Nanobody mutations against a DUF2188 domain-containing protein

The site on this DUF2188 domain-containing protein from Bacillaceae mixes aromatic and aliphatic side chains with histidines, threonines and charged groups. A binder has to cover the nonpolar surface while compensating any polar group that it takes away from water.

Target sequence: MYVIARKINGKTEILKDTTSPSSKIFSDRSNAETFAKKLNVHTHSSKEWHVMETSSKQLKSIRS

Starting nanobody (VHH) sequence: EVQVVESGGGLVQPGGSLRLSCAASGFTANQFILSIGWYRQAPGNQHERVAIIILGFAPEYPDSVKGRFTISRDNAKNTGYLQMNSLKSEDTAVYYCATLVLRGGVPIDPYWGQGTQVTVSS

Predicted structure:
Amino acid sequence: MYVIARKINGKTEILKDTTSPSSKIFSDRSNAETFAKKLNVHTHSSKEWHVMETSSKQLKSIRS
Amino acid sequence: EVQVVESGGGLVQPGGSLRLSCAASGFTANQFILSIGWYRQAPGNQHERVAIIILGFAPEYPDSVKGRFTISRDNAKNTGYLQMNSLKSEDTAVYYCATLVLRGGVPIDPYWGQGTQVTVSS
């Protein structure tokens, strides 16, 4: 499974779901890449969002 | 269809303050604003992003306005705000609001307002 992530000051931020405090999860990498591209175009940030492959266990360990 | 309208622009002296509003309307039940951004353009210049706020994250600013401008949002009203303090003549521009909207969790193209003029002059 995939998430959209970026690094800010050495920390990883993971894009949250719009309806909950949980991370937004993608099952399809292509859908995640499309989402990240649109987010980056809109934000024009030097800290670009990118697709990261992960698992349920890894997501729980990095939730802080 | 979602529509975005900016307001709050005007003429102000250097060192003054203005608060811009970005009101979005026309949402269907499946649509949510993921992020609100403020951009500006002076004649002869390219668009510059001056603030962005993504739901659940801290706002971001370029160095040119950091410490002077503050973006916020009221999710219940689908409205974004840009508080501009310590204004300088170089802040003179047309200010645009753009909203990145999700439909059923999928991003659609951003909705842009028509712009509001900010003039900083003595």

All structures and binding changes described here are computational predictions rather than experimental observations. Residues are numbered sequentially along each chain, without an antibody numbering scheme, and every mutation is in the binder. The starting nanobody, which has no reliable placement on the target, is the initial working design.

The first candidate combines L55H in CDR2 with I108A in CDR3, and the predicted effect is positive. The binder acquires a defined position, with its His55 against target Thr18 and its Ala108 grazing target Lys38. Histidine may suit the polar target loop better than leucine, and alanine may ease crowding, but their contributions cannot be separated. Both enter the working design.

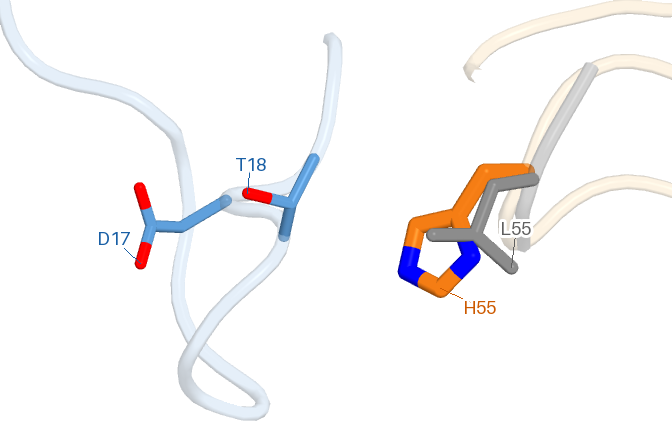
L55H near target Asp17 and Thr18, with the old side chain gray, the new one orange and target residues blue. Dashes in these pictures mark polar contacts in a single prediction; the text follows the consensus of the predictions, so the two can differ.

P110D in CDR3 is disfavored by the calculation. Binder Pro110 rests against target His42, whereas the aspartate variant cannot be placed reliably. Losing the ring's packing or its backbone restraint may be costly in this sequence, and proline stays.

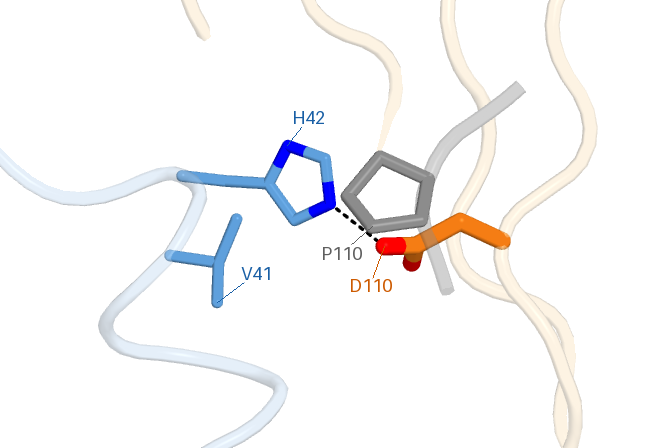
P110D near target Val41 and His42.

With I54N in CDR2 and T99L in CDR3, computed binding goes down sharply. Binder Ile54 lies against target Trp49 and binder Thr99 skims target His42, but the mutated complex is poorly defined. A polar amide is plausibly a poor substitute for a hydrocarbon beside the indole ring, although T99L may share responsibility.

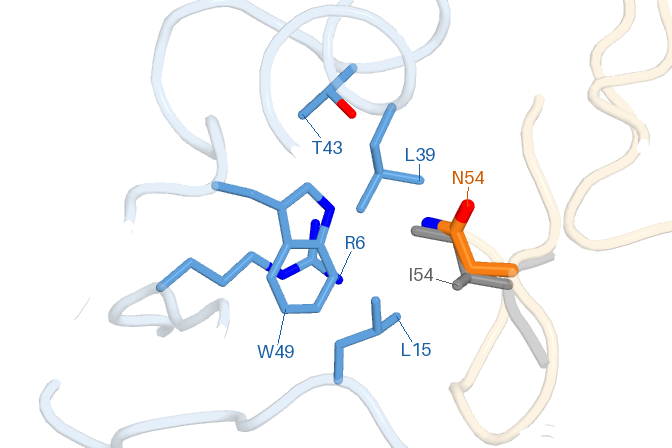
I54N among target Leu15, Leu39, Thr43 and Trp49.

The CDR2 pair I52L and I54V is inferior by the score. The binder's Ile52 meets target His42 and Thr43, and its Ile54 meets target Trp49; after mutation, no dependable arrangement remains. Both replacements are hydrophobic, which suggests that shape or reach matters at one or both positions.

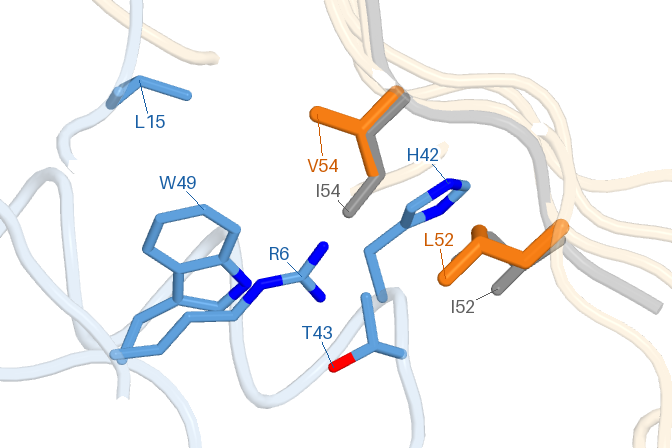
I52L and I54V near target His42, Thr43 and Trp49.

When L102V and P110D are made together in CDR3, the modelled interface deteriorates. Packing of binder Leu102 on target Phe35, and of binder Pro110 on target His42, gives way to an uncertain placement. Because P110D alone is also disfavored in this working design, the result says little about valine.

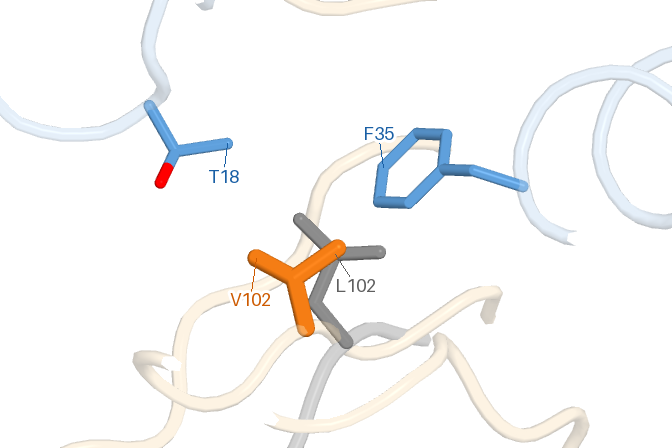
L102V near target Thr18 and Phe35.

F32E in CDR1 with L102I in CDR3 leaves computed binding about the same. Binder Glu32 hydrogen-bonds to target Thr18, where the phenylalanine packed, and binder Ile102 reaches target Thr18 as well as Phe35. The binder also gains packing from Ser35 to target His42 and a hydrogen bond from His55 to the backbone of target Asp17, but its Ala98 loses a backbone hydrogen bond to target His42. These changes may offset one another, and neither mutation is kept.

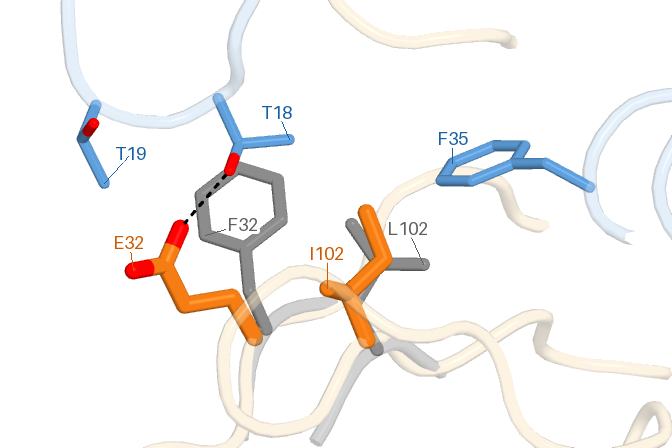
L102I and F32E near target Thr18, Thr19 and Phe35.

G37N in CDR1 and L100Y in CDR3 have a strongly negative predicted effect. Beforehand, binder Gly37 just reaches target His42, and binder Leu100 sits against target Leu39 and His42. The mutant has no trustworthy placement. Both replacements add bulk and polarity beside the target helix, where there may be little room.

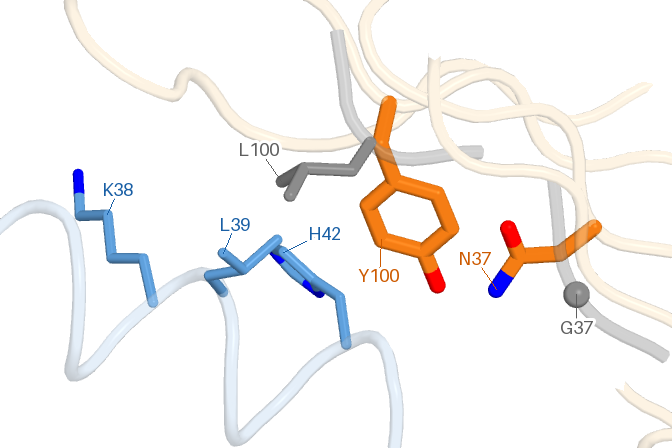
L100Y and G37N near target Lys38, Leu39 and His42.

The candidate carrying F32L and the CDR3 mutation G105Y is far inferior by the score. Binder Phe32 contacts target Thr18 and binder Gly105 brushes target Lys24 and Phe35, but the new side chains cannot be located with confidence. Tyrosine could crowd the target or alter the loop's turn, though its effect is not separated from that of F32L.

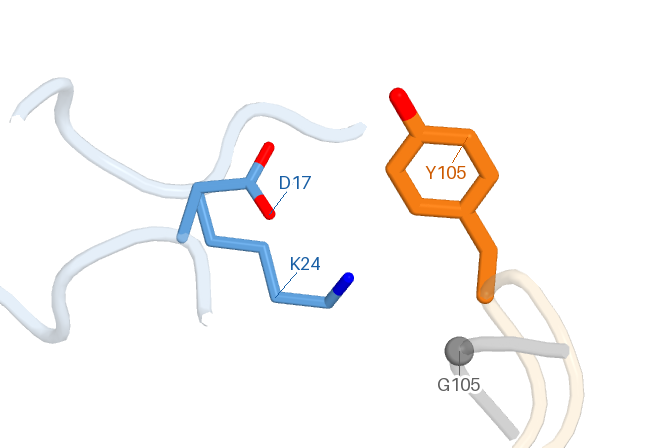
G105Y near target Asp17 and Lys24.

A108P and D109E, neighbors in CDR3, send computed binding down. Both original residues face target Lys38, the alanine touching it lightly and the aspartate forming a salt bridge, and the mutated complex is uncertain. Glutamate preserves the charge, so its extra length or the backbone constraint of proline is a more likely cause.

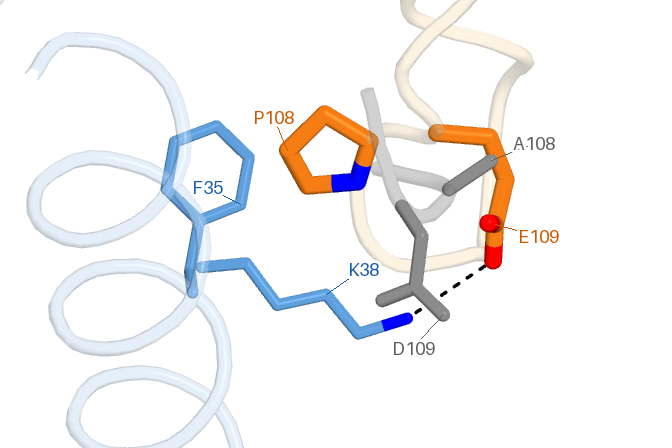
A108P and D109E near target Phe35 and Lys38.

For S35R in CDR1 with H55R in CDR2, the predicted effect is negative. Binder Ser35 hydrogen-bonds to target His42 and binder His55 leans on target Thr18, while the double mutant finds no convincing position. Long, charged arginines may fit poorly where compact side chains approach the target closely.

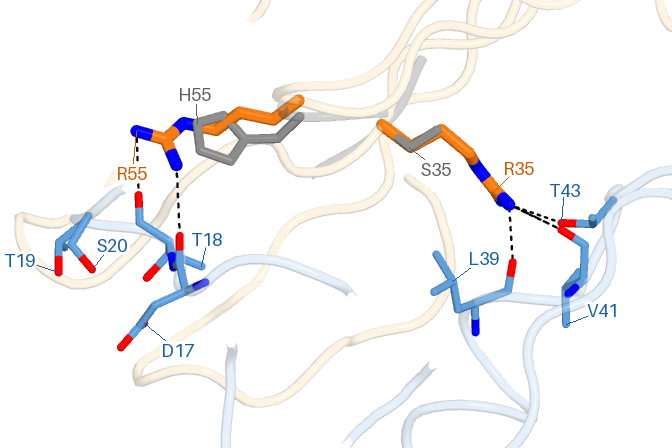
S35R and H55R near target Asp17, Thr18, Leu39 and Thr43.

With A98Y alone, at the base of CDR3, the modelled interface deteriorates. Binder Ala98 hydrogen-bonds to target His42 through its backbone, and the tyrosine variant lacks a reliable bound structure. Tyrosine has the same backbone groups, so its large ring probably disturbs the local fit.

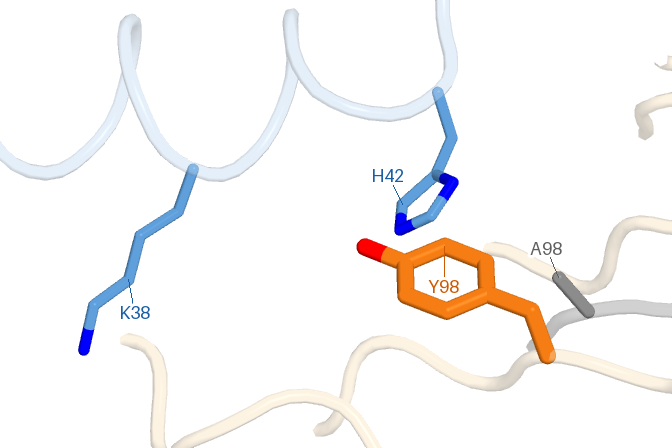
A98Y near target Lys38 and His42.

G56E in CDR2 together with G105D is disfavored by the calculation. Binder Gly56 makes glancing contact with target Lys16, as binder Gly105 does with target Lys24 and Phe35. Acids might seem suited to these lysines, yet the placement becomes doubtful. One or both loops may depend on a backbone shape that the acidic residues adopt less readily.

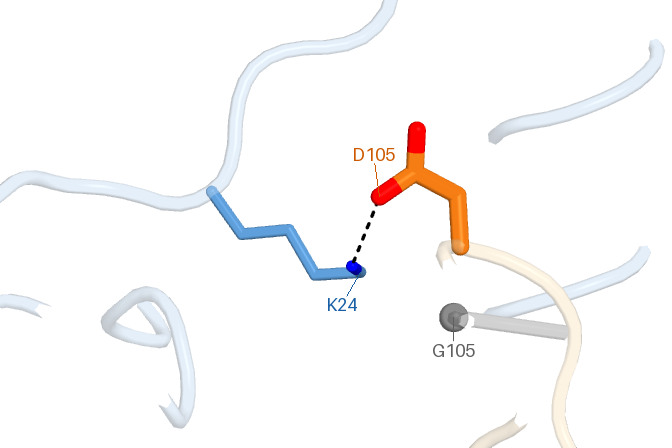
G105D near target Lys24.

With F32R in CDR1 and P107D in CDR3, computed binding goes up. Binder Arg32 lies against target Thr19, whereas the phenylalanine met Thr18. Binder Asp107 only grazes target Phe35, giving up the proline's packing on target Phe35 and Lys38 and its backbone hydrogen bond to that lysine. Elsewhere, binder Leu34 and Ser35 gain packing on target Leu15 and His42 respectively, binder His55 bonds to the backbone of target Asp17, and binder Ala98 loses its bond to target His42. The benefit may come from this broader adjustment, and neither mutation can be credited alone. Both join the working design.

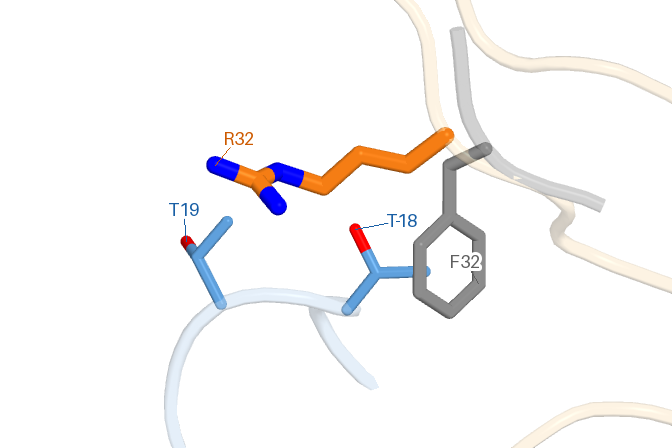
F32R near target Thr18 and Thr19.

G105P on its own is favored by the calculation. Binder residue 105 makes a backbone hydrogen bond to target Lys24 both before and after, so the contacts do not explain the gain. Proline may hold CDR3 in a suitable shape, a restraint that tyrosine and aspartate would not supply. The mutation is carried forward.

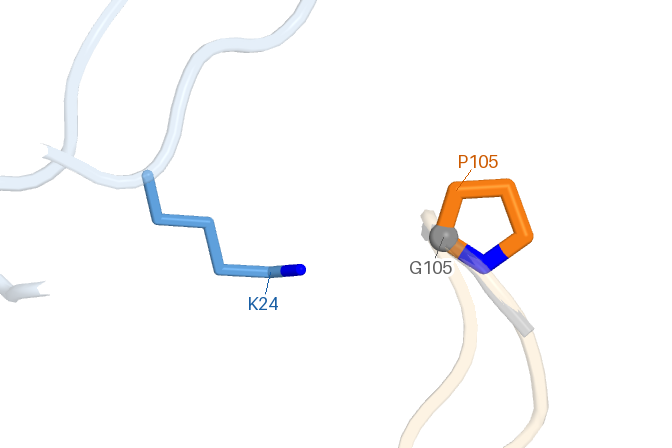
G105P near target Lys24.

S35L paired with the CDR3 mutation V106T is inferior by the score. Binder Leu35 still packs against target His42 but cannot make the serine's hydrogen bond, and binder Thr106 keeps the valine's contact with target Phe26 while losing Asn31. In the binder framework, Tyr39 shifts from the target's His42 backbone and His44 to the His42 side chain, and Arg49 bonds to that backbone instead. Binder Leu34 also leaves target Leu15. Replacing the small hydroxyl-bearing residue plausibly drives this rearrangement.

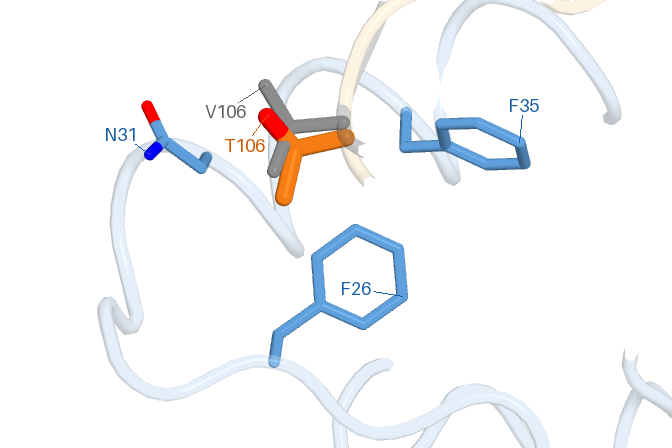
V106T near target Phe26, Asn31 and Phe35.

L102V with V106T has an essentially neutral predicted effect. Binder residue 102 still meets target Thr18 and Phe35, and binder residue 106 still meets target Phe26 and Asn31. Binder Arg32 and Leu34 add packing on target Thr18 without a net benefit. The tolerance of threonine here points toward S35L as the previous candidate's liability. The working design is unchanged.

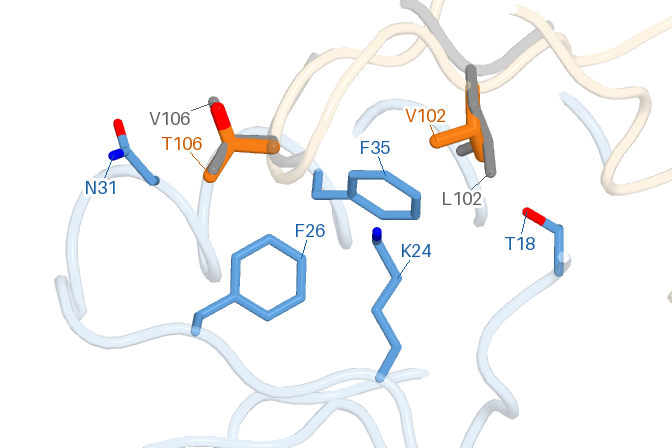
V106T and L102V near target Thr18, Phe26, Asn31 and Phe35.

L102V and P110D are combined again on the current working design, and the modelled interface improves. Binder Val102 preserves the leucine's contacts with target Thr18 and Phe35. Binder Pro110 by now has no persistent target contact, whereas Asp110 both hydrogen-bonds to and packs against target His42. Binder Arg32 and Leu34 gain contact with target Thr18, and binder framework residue Trp112 with target His44. The same pair is disfavored before F32R, P107D and G105P are present, which suggests that those mutations reposition CDR3 so that aspartate adds a contact without displacing one. Both mutations are kept.

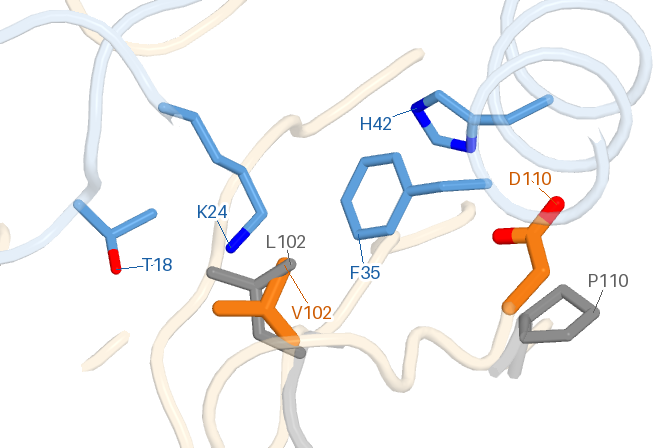
L102V and P110D near target Thr18, Lys24, Phe35 and His42.

This candidate is the best overall, carrying F32R, L55H, L102V, G105P, P107D, I108A and P110D. It is far superior to the starting nanobody by the score, although confidence in its predicted interface is only moderate.

Final sequence: EVQVVESGGGLVQPGGSLRLSCAASGFTANQRILSIGWYRQAPGNQHERVAIIIHGFAPEYPDSVKGRFTISRDNAKNTGYLQMNSLKSEDTAVYYCATLVVRGPVDADDYWGQGTQVTVSS

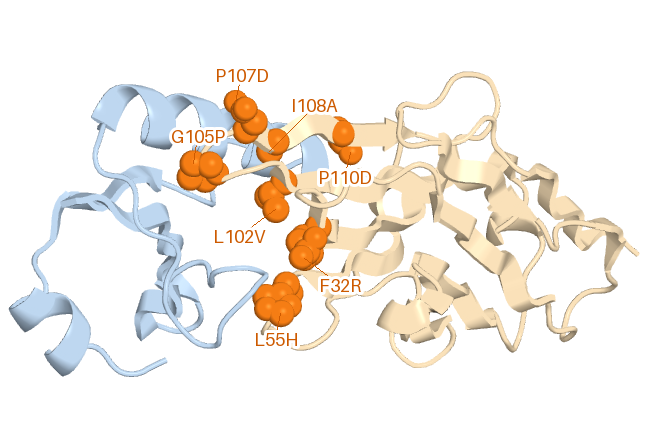
The whole final complex, with the target pale blue, the binder pale orange and side chains that differ from the start as orange spheres.

The predictions favor a binder that surrounds target His42 with hydrogen-bonding groups, here Ser35, Tyr39 and Asp110, alongside an aliphatic Leu100. They also favor fitted nonpolar side chains: binder Leu34 and Val102 on target Phe35, binder Ile54 and Phe57 on target Trp49, and binder Ile52 on target Thr43. Binder position 106 appears to accept valine or threonine against target Phe26. Binder Arg32 and His55 provide polar partners for the target loop from Asp17 to Thr19, and binder Glu60 pairs with target Arg6. In CDR3, Pro105 and a small Ala108 offer backbone hydrogen bonds to target Lys24 and Lys38.

Mostly on the evidence of paired mutations, the predictions disfavor added bulk at binder positions 35, 37, 98 and 100, replacement of the CDR2 isoleucines, and acids at positions 56 and 105 despite the nearby target lysines. Aspartate at binder position 110 appears in a favored design only once the proline it replaces has stopped contributing a contact, so its predicted value seems to depend on the surrounding sequence.